# A minibinder against Marinitoga alpha-ribazole phosphatase

The binder covered a mixed surface on alpha-ribazole phosphatase from Marinitoga, where aromatic and aliphatic side chains lay among charged groups on helices and loops. All structures and binding changes here were computational predictions, not observations.

Target sequence: MKLLLLRHPETVANIKGIFNGWKDYPLTEKGKLQMKNIVKELEKIPVDRVFTSPLPRAYNLAKIIAEQKKIKVRVYEELKEINFGKFEGKTFQEIEKEFPDECKQWLDNYKTFKFPEGESFEDFNERISYFLKSIEKGANKTYLIVTHLGVIRVILTKIYNWDIDKMWEIQCENGKYIEVNIK

Starting binder, 94 residues: MRFDETLSPEEIKREIEEYKRRHGLSDEELLERLIRALIELQRDREESGDAEKVRSFMSRIVRAALEYFSPSRPSSPVRKLLIILVLINGEAFS

In silico complex, binder last:
Amino acid sequence: MKLLLLRHPETVANIKGIFNGWKDYPLTEKGKLQMKNIVKELEKIPVDRVFTSPLPRAYNLAKIIAEQKKIKVRVYEELKEINFGKFEGKTFQEIEKEFPDECKQWLDNYKTFKFPEGESFEDFNERISYFLKSIEKGANKTYLIVTHLGVIRVILTKIYNWDIDKMWEIQCENGKYIEVNIK
Amino acid sequence: MRFDETLSPEEIKREIEEYKRRHGLSDEELLERLIRALIELQRDREESGDAEKVRSFMSRIVRAALEYFSPSRPSSPVRKLLIILVLINGEAFS
């Protein structure tokens, strides 16, 4: 089977360099162009199912693609970006100033850190595992998963059985996808 | 440390390599210099009339740094600094 891991188009949050989990920000003009380009690119690629994060920046793209292909969009809460809680809408510099102890705890051990009023990386990691376990495996199926950078990184480390620390080295541009083949 | 804003990621990687060699820096010292440079650029992005241009430039620096460190097995302190570099650019999760 084949997975197409699609990162949502560029939003205002991406330009501002703010932490963006569960809050919604509009697409940039570049994000709108990215959306048009990926919809056109995927037009000629067979897709059996479309899975998406419910967050509008991902869902809105997934809905367009699913309508074009005349298949249902399948929404999974497990595909949401990590909930940054009190870090939402802030730059790293602002977090370092406003939440110095929490920032240090996160950098010392991100794997167990829980964002204040948000989620822990451990819970984020577990819900992604649950998603991957829950999807039907088909030898000749192609699944489109419209989601976020953190989710894509975690999925790739699980599929390739990599150390989770390797996820920080994974790059994926807004409005682009990574193709993964699974036996 | 500062880079010409017009450089490609490949050109920035070469500048990183040259800077490291010229100054005799360890991997950790190089990453600390890159982190400080990105913190400065992040401040400029908040004040800039063209935040997208600054973000694009920051992303090219982060990409170049990731490519430079990718073939090595960085130590735990170097990995922590690499994570900070990625977070400053807002490429952690979004």

Binder helices 2 and 3 met the target around Ile15, helix 4 lay against its Phe92, Trp106 and Trp168, and the binder's tail reached its Arg7 and Arg153. Each mutant was built on and compared with the reference, the best design up to that point. Substitutions always refer to the binder.

## Helix 4 and the aromatic patch

With L87V, predicted binding improved. Leu87 in helix 4 had packed against target Phe19, Phe92 and Trp106, and valine kept only the latter two. The shorter side chain may have let the helix settle differently, since binder Ile39 now reached target Gln93. This mutant became the reference.

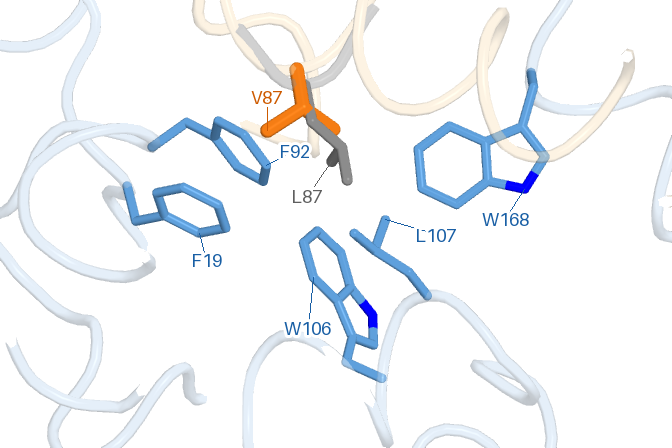
L87V beside target Phe19, Phe92 and Trp106, with the old side chain gray, the new one orange and target residues blue. Only one of the repeated predictions is pictured each time, with dashes for its possible hydrogen bonds; the text goes by what most predictions agree on, which may be fewer bonds.

The predicted verdict on Q42W/V87W was much weaker binding. Gln42 in helix 2 had hydrogen-bonded to the backbone of target Lys16, and Val87 had rested on the aromatic patch. The mutant had no reliable bound arrangement. Either tryptophan could have been too bulky.

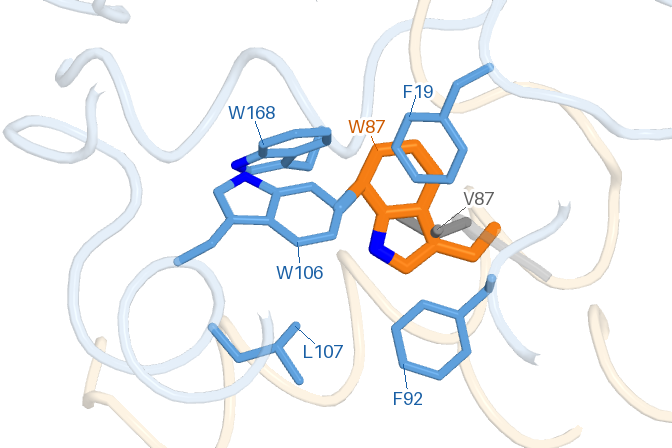
V87W with target Phe19, Phe92, Trp106 and Trp168.

## The tail and the neighbouring helices

Modelled affinity decreased following I88V/E91M. Valine at position 88 in helix 4 still packed on target Phe92. In the tail, methionine kept Glu91's backbone hydrogen bond to target Arg153 but lost its salt bridge to Arg7 and its packing on Leu149, the likelier source of the decline.

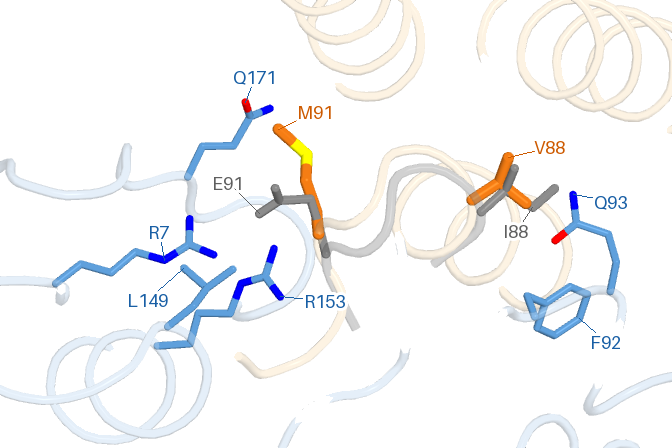
I88V/E91M with target Arg7, Phe92, Leu149 and Arg153.

With E52Q/R55H, predicted binding held about steady. In helix 3, Gln52 replaced a like-charge approach to target Glu10 with a hydrogen bond. His55 still packed on target Asn14 and Ile15 and avoided Arg55's closeness to Arg7, but gave up the salt bridge to Glu10 and the hydrogen bond to Asn174. Gains and losses may have cancelled, and the reference stayed.

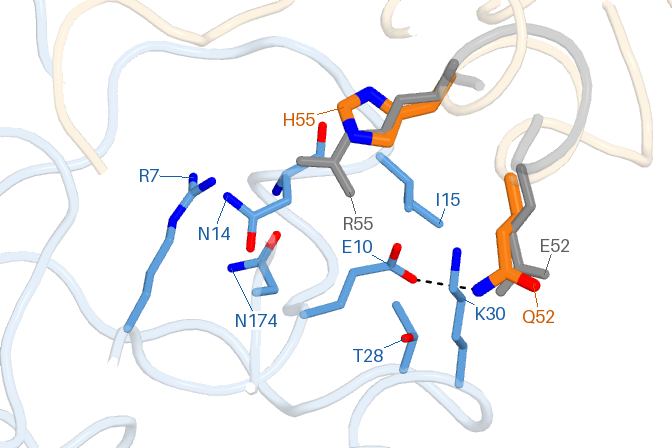
E52Q/R55H with target Arg7, Glu10, Asn14, Ile15 and Asn174.

For I84L, the computed result was far poorer binding. Ile84 in helix 4 had packed on target Phe92 and Leu107, whereas the leucine mutant gave no dependable complex. The two side chains are equally large and similarly hydrophobic, so shape may have mattered, but the contacts did not explain so large a loss.

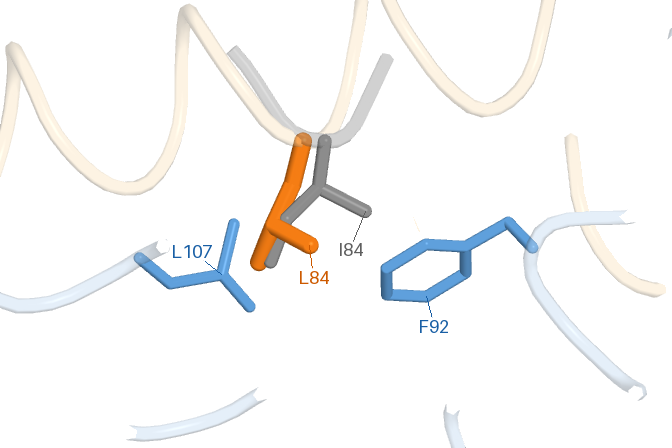
I84L with target Phe92 and Leu107.

Expected affinity fell after E91Y. Tyrosine held no stable contact with the target, where Glu91 had engaged Arg7, Leu149 and Arg153. As a lone substitution, it suggested that this positively charged site suited a carboxylate better than a large neutral ring.

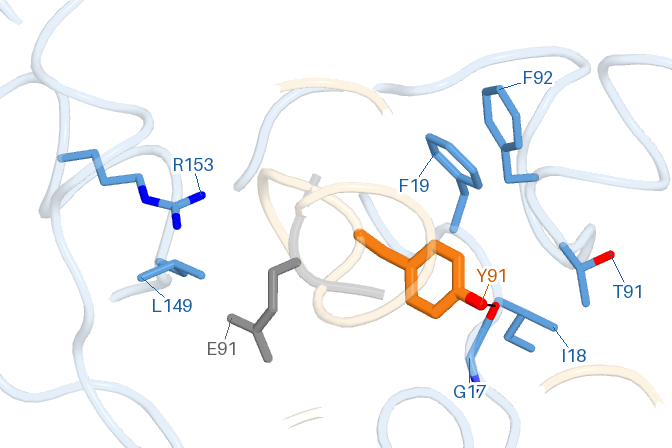
E91Y with target Phe19, Leu149 and Arg153.

With I84D/F93V, predicted binding weakened sharply. Asp84 only grazed target Leu107 and no longer packed on Phe92. In the tail, Phe93 had filled a pocket that included target Ile82, Phe84, Met167 and Trp168, while valine reached just Phe84. The binder shifted on the target, and neither substitution could be blamed alone.

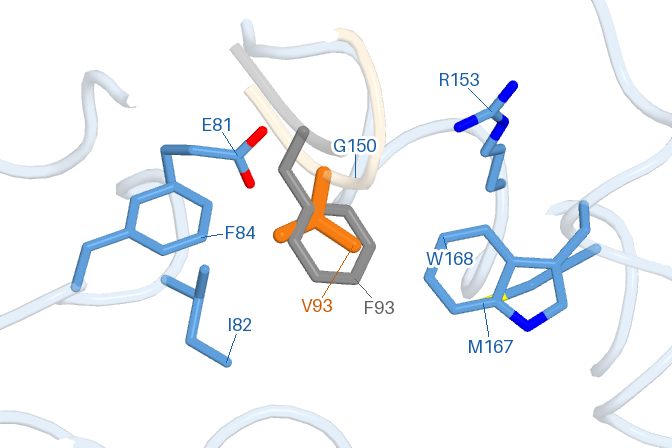
F93V with target Ile82, Phe84, Met167 and Trp168.

The modelled verdict on E46D/E91N was weaker binding. Glu46 in helix 2 had only brushed target Thr91, so aspartate had little contact to lose. Asn91 retained the backbone hydrogen bond to target Arg153 but neither the Arg7 salt bridge nor the Leu149 packing, again pointing to a need for glutamate.

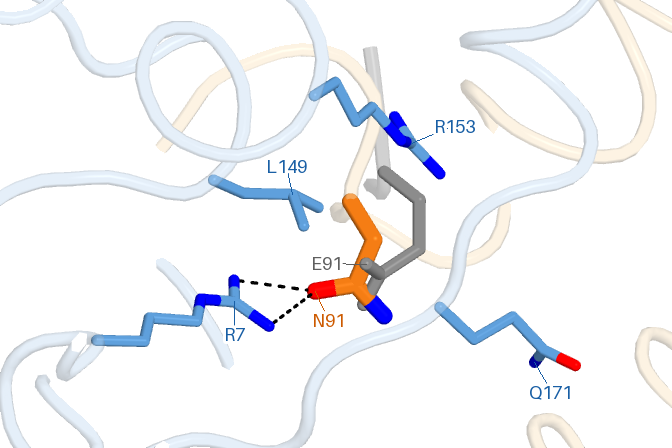
E91N with target Arg7, Leu149 and Arg153.

## Helix 2 and the start of helix 4

Predicted affinity dropped steeply following Q42N/R79A. The shorter Asn42 lost the hydrogen bond to the target's Lys16 backbone, and Ala79 in helix 4 could not replace arginine's salt bridge to target Asp165. The binder moved, and its Arg45 let go of the backbone of target Asn14 and Ile15. Losing polar anchors on separate helices may have loosened its placement.

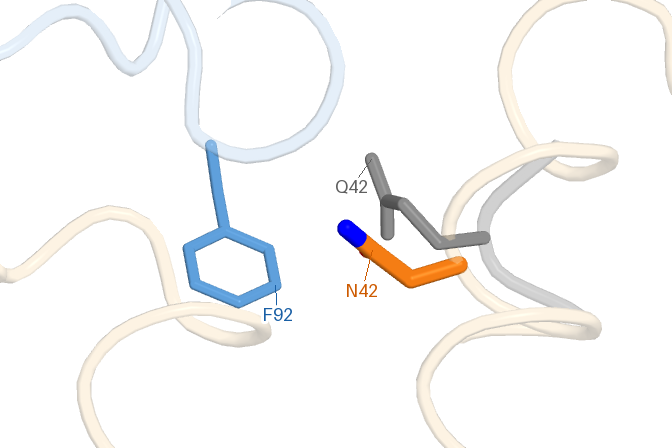
Q42N near target Phe92, with the old binder laid onto the new pose.

With I83Y, computed binding weakened. Ile83 in helix 4 had packed on target Tyr110 and Trp168, but tyrosine lay against Leu107 instead, and binder Arg79 lost its packing on target Asp165. The ring probably did not fit the space that isoleucine had occupied.

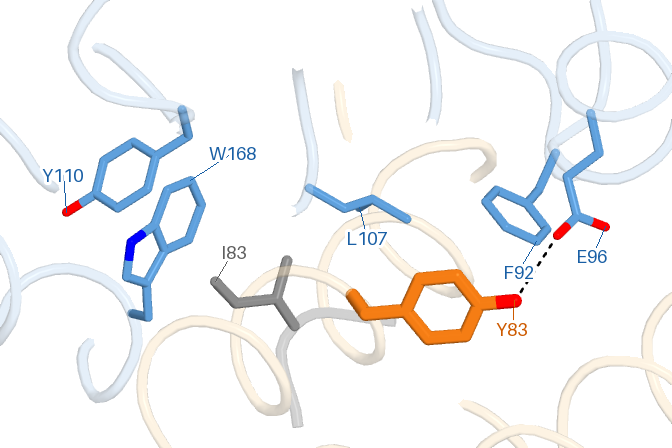
I83Y with target Leu107, Tyr110 and Trp168.

For Q42L, the prediction was much worse binding. Leucine, whose side chain cannot hydrogen-bond, left the target's Lys16 backbone and packed on Phe92 and Gln93. The binder shifted, and its Arg45 again lost its backbone hydrogen bonds to the target. Glutamine seemed to help position helix 2 in this reference.

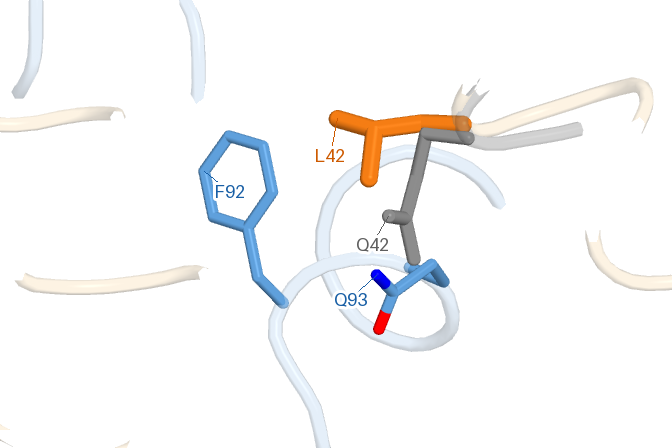
Q42L with target Phe92 and Gln93, the old binder laid onto the new pose.

## Polar contacts of helix 2 and the tail

Modelled affinity decreased greatly after Q42Y/E91D. No trustworthy placement emerged to replace Gln42's bond to target Lys16 or Glu91's bridge to target Arg7. Aspartate kept the charge with less reach, but the tyrosine made it impossible to tell whether charge alone would have sufficed.

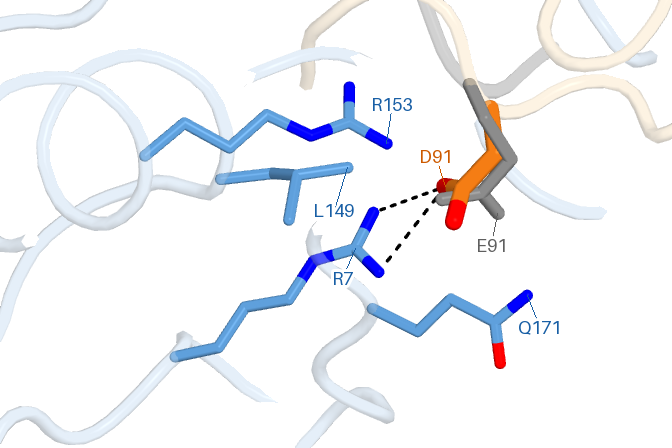
E91D with target Arg7, Leu149 and Arg153.

## Helix 3 and its partners across the interface

With R45K/L66R, predicted binding weakened markedly. Lys45 in helix 2 kept arginine's hydrogen bond to the backbone of target Ile15 but not that to Asn14. In helix 3, Leu66 had packed on target Glu169. Arg66 bonded to the target's Trp168 backbone and packed on Gln171, but brought positive charge close to Arg153. Both the repulsion and the missing bond could have contributed.

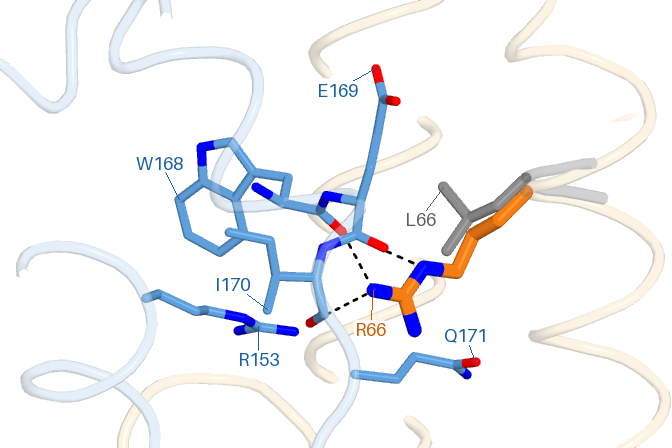
L66R with target Arg153, Trp168, Glu169 and Gln171.

The computed verdict on R55Y/I84R was stronger binding. Tyr55 kept the packing on target Asn14 and Ile15, giving up the salt bridge to Glu10 but also the unfavorable approach to Arg7. Arg84 still packed on target Phe92 and added a salt bridge to Glu96. Arginine's long chain can cover a ring while its tip reaches an acid, which leucine and aspartate could not offer. The credit could not be divided, and both substitutions entered the reference.

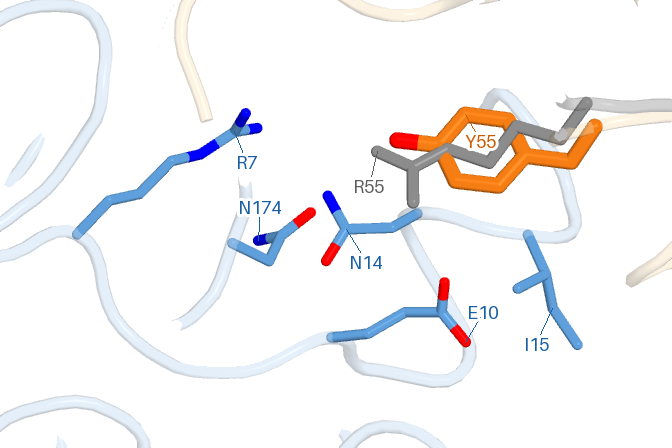
R55Y with target Arg7, Glu10, Asn14 and Ile15.

Predicted affinity increased following L66A/F93G. Ala66 packed on target Glu169 as well as Gln171, which leucine had contacted in this reference. Gly93 gave up phenylalanine's extensive packing and only skimmed the pocket, and binder Gln42 lost its hydrogen bond to target Lys16. Glycine's flexibility might have eased the tail's fit, but the contacts did not readily explain the gain. Both substitutions were carried forward.

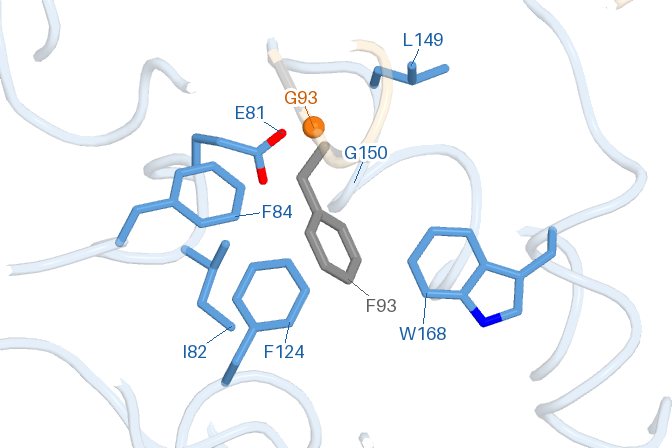
F93G with target Ile82, Phe84, Leu149 and Trp168.

With S56D/I88A, modelled binding weakened. Position 56 in helix 3 made only glancing contact with target Lys30 as either serine or aspartate, so the new charge formed no salt bridge. Ala88, like isoleucine in this reference, merely brushed target Phe92. Binder Ala51 and Val86 lost their packing on target Ile15 and Trp168, respectively, though the cause was unclear.

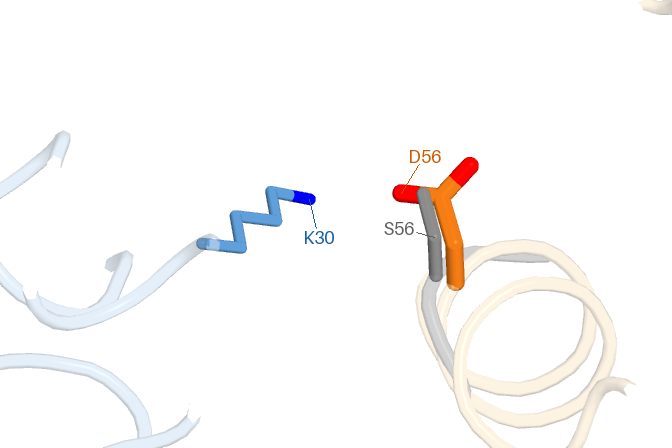
S56D with target Lys30.

## What the predictions favored on this target

The best design carried R55Y/L66A/I84R/L87V/F93G. It was predicted to bind far better than the starting binder, with a confidently modelled interface.

Final sequence: MRFDETLSPEEIKREIEEYKRRHGLSDEELLERLIRALIELQRDREESGDAEKVYSFMSRIVRAAAEYFSPSRPSSPVRKLLIRLVVINGEAGS

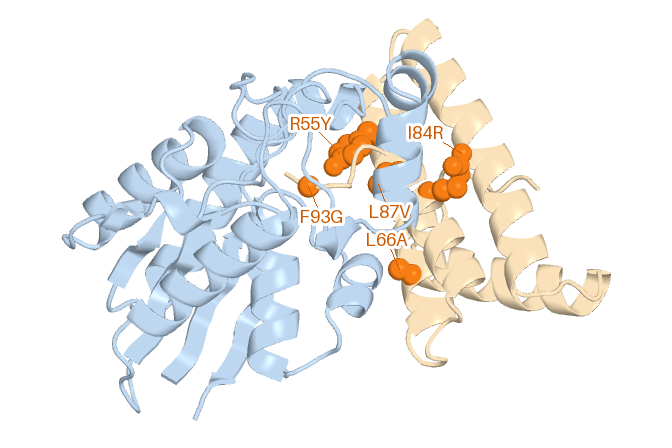
The final complex, with the target pale blue, the binder pale orange and side chains that differ from the start as orange spheres.

The predictions favored compact aliphatic side chains on helix 4: Ile83 against target Tyr110 and Trp168, and Val87 against Phe19, Phe92 and Trp106. Around them, binder Arg79, Lys80 and Arg84 paired with target Asp165, Asp108 and Glu96. In the tail, Glu91 was preferred opposite target Arg7, and every mutant that replaced it fared worse.

Binder Arg45 and Tyr55 held the target surface around Ile15, while Arg63 bridged to target Glu173. Gln42 was best left alone, although its hydrogen bond did not survive into the final model. Ala66 and Gly93 were favored as a pair, just as Tyr55 and Arg84 were, and none of them was tested singly.

The clearest substitutions to avoid were leucine at binder positions 42 and 84 and tyrosine at 83 and 91. Paired mutants also cautioned, less firmly, against tryptophan at 87, arginine at 66 and removing the charge at 79.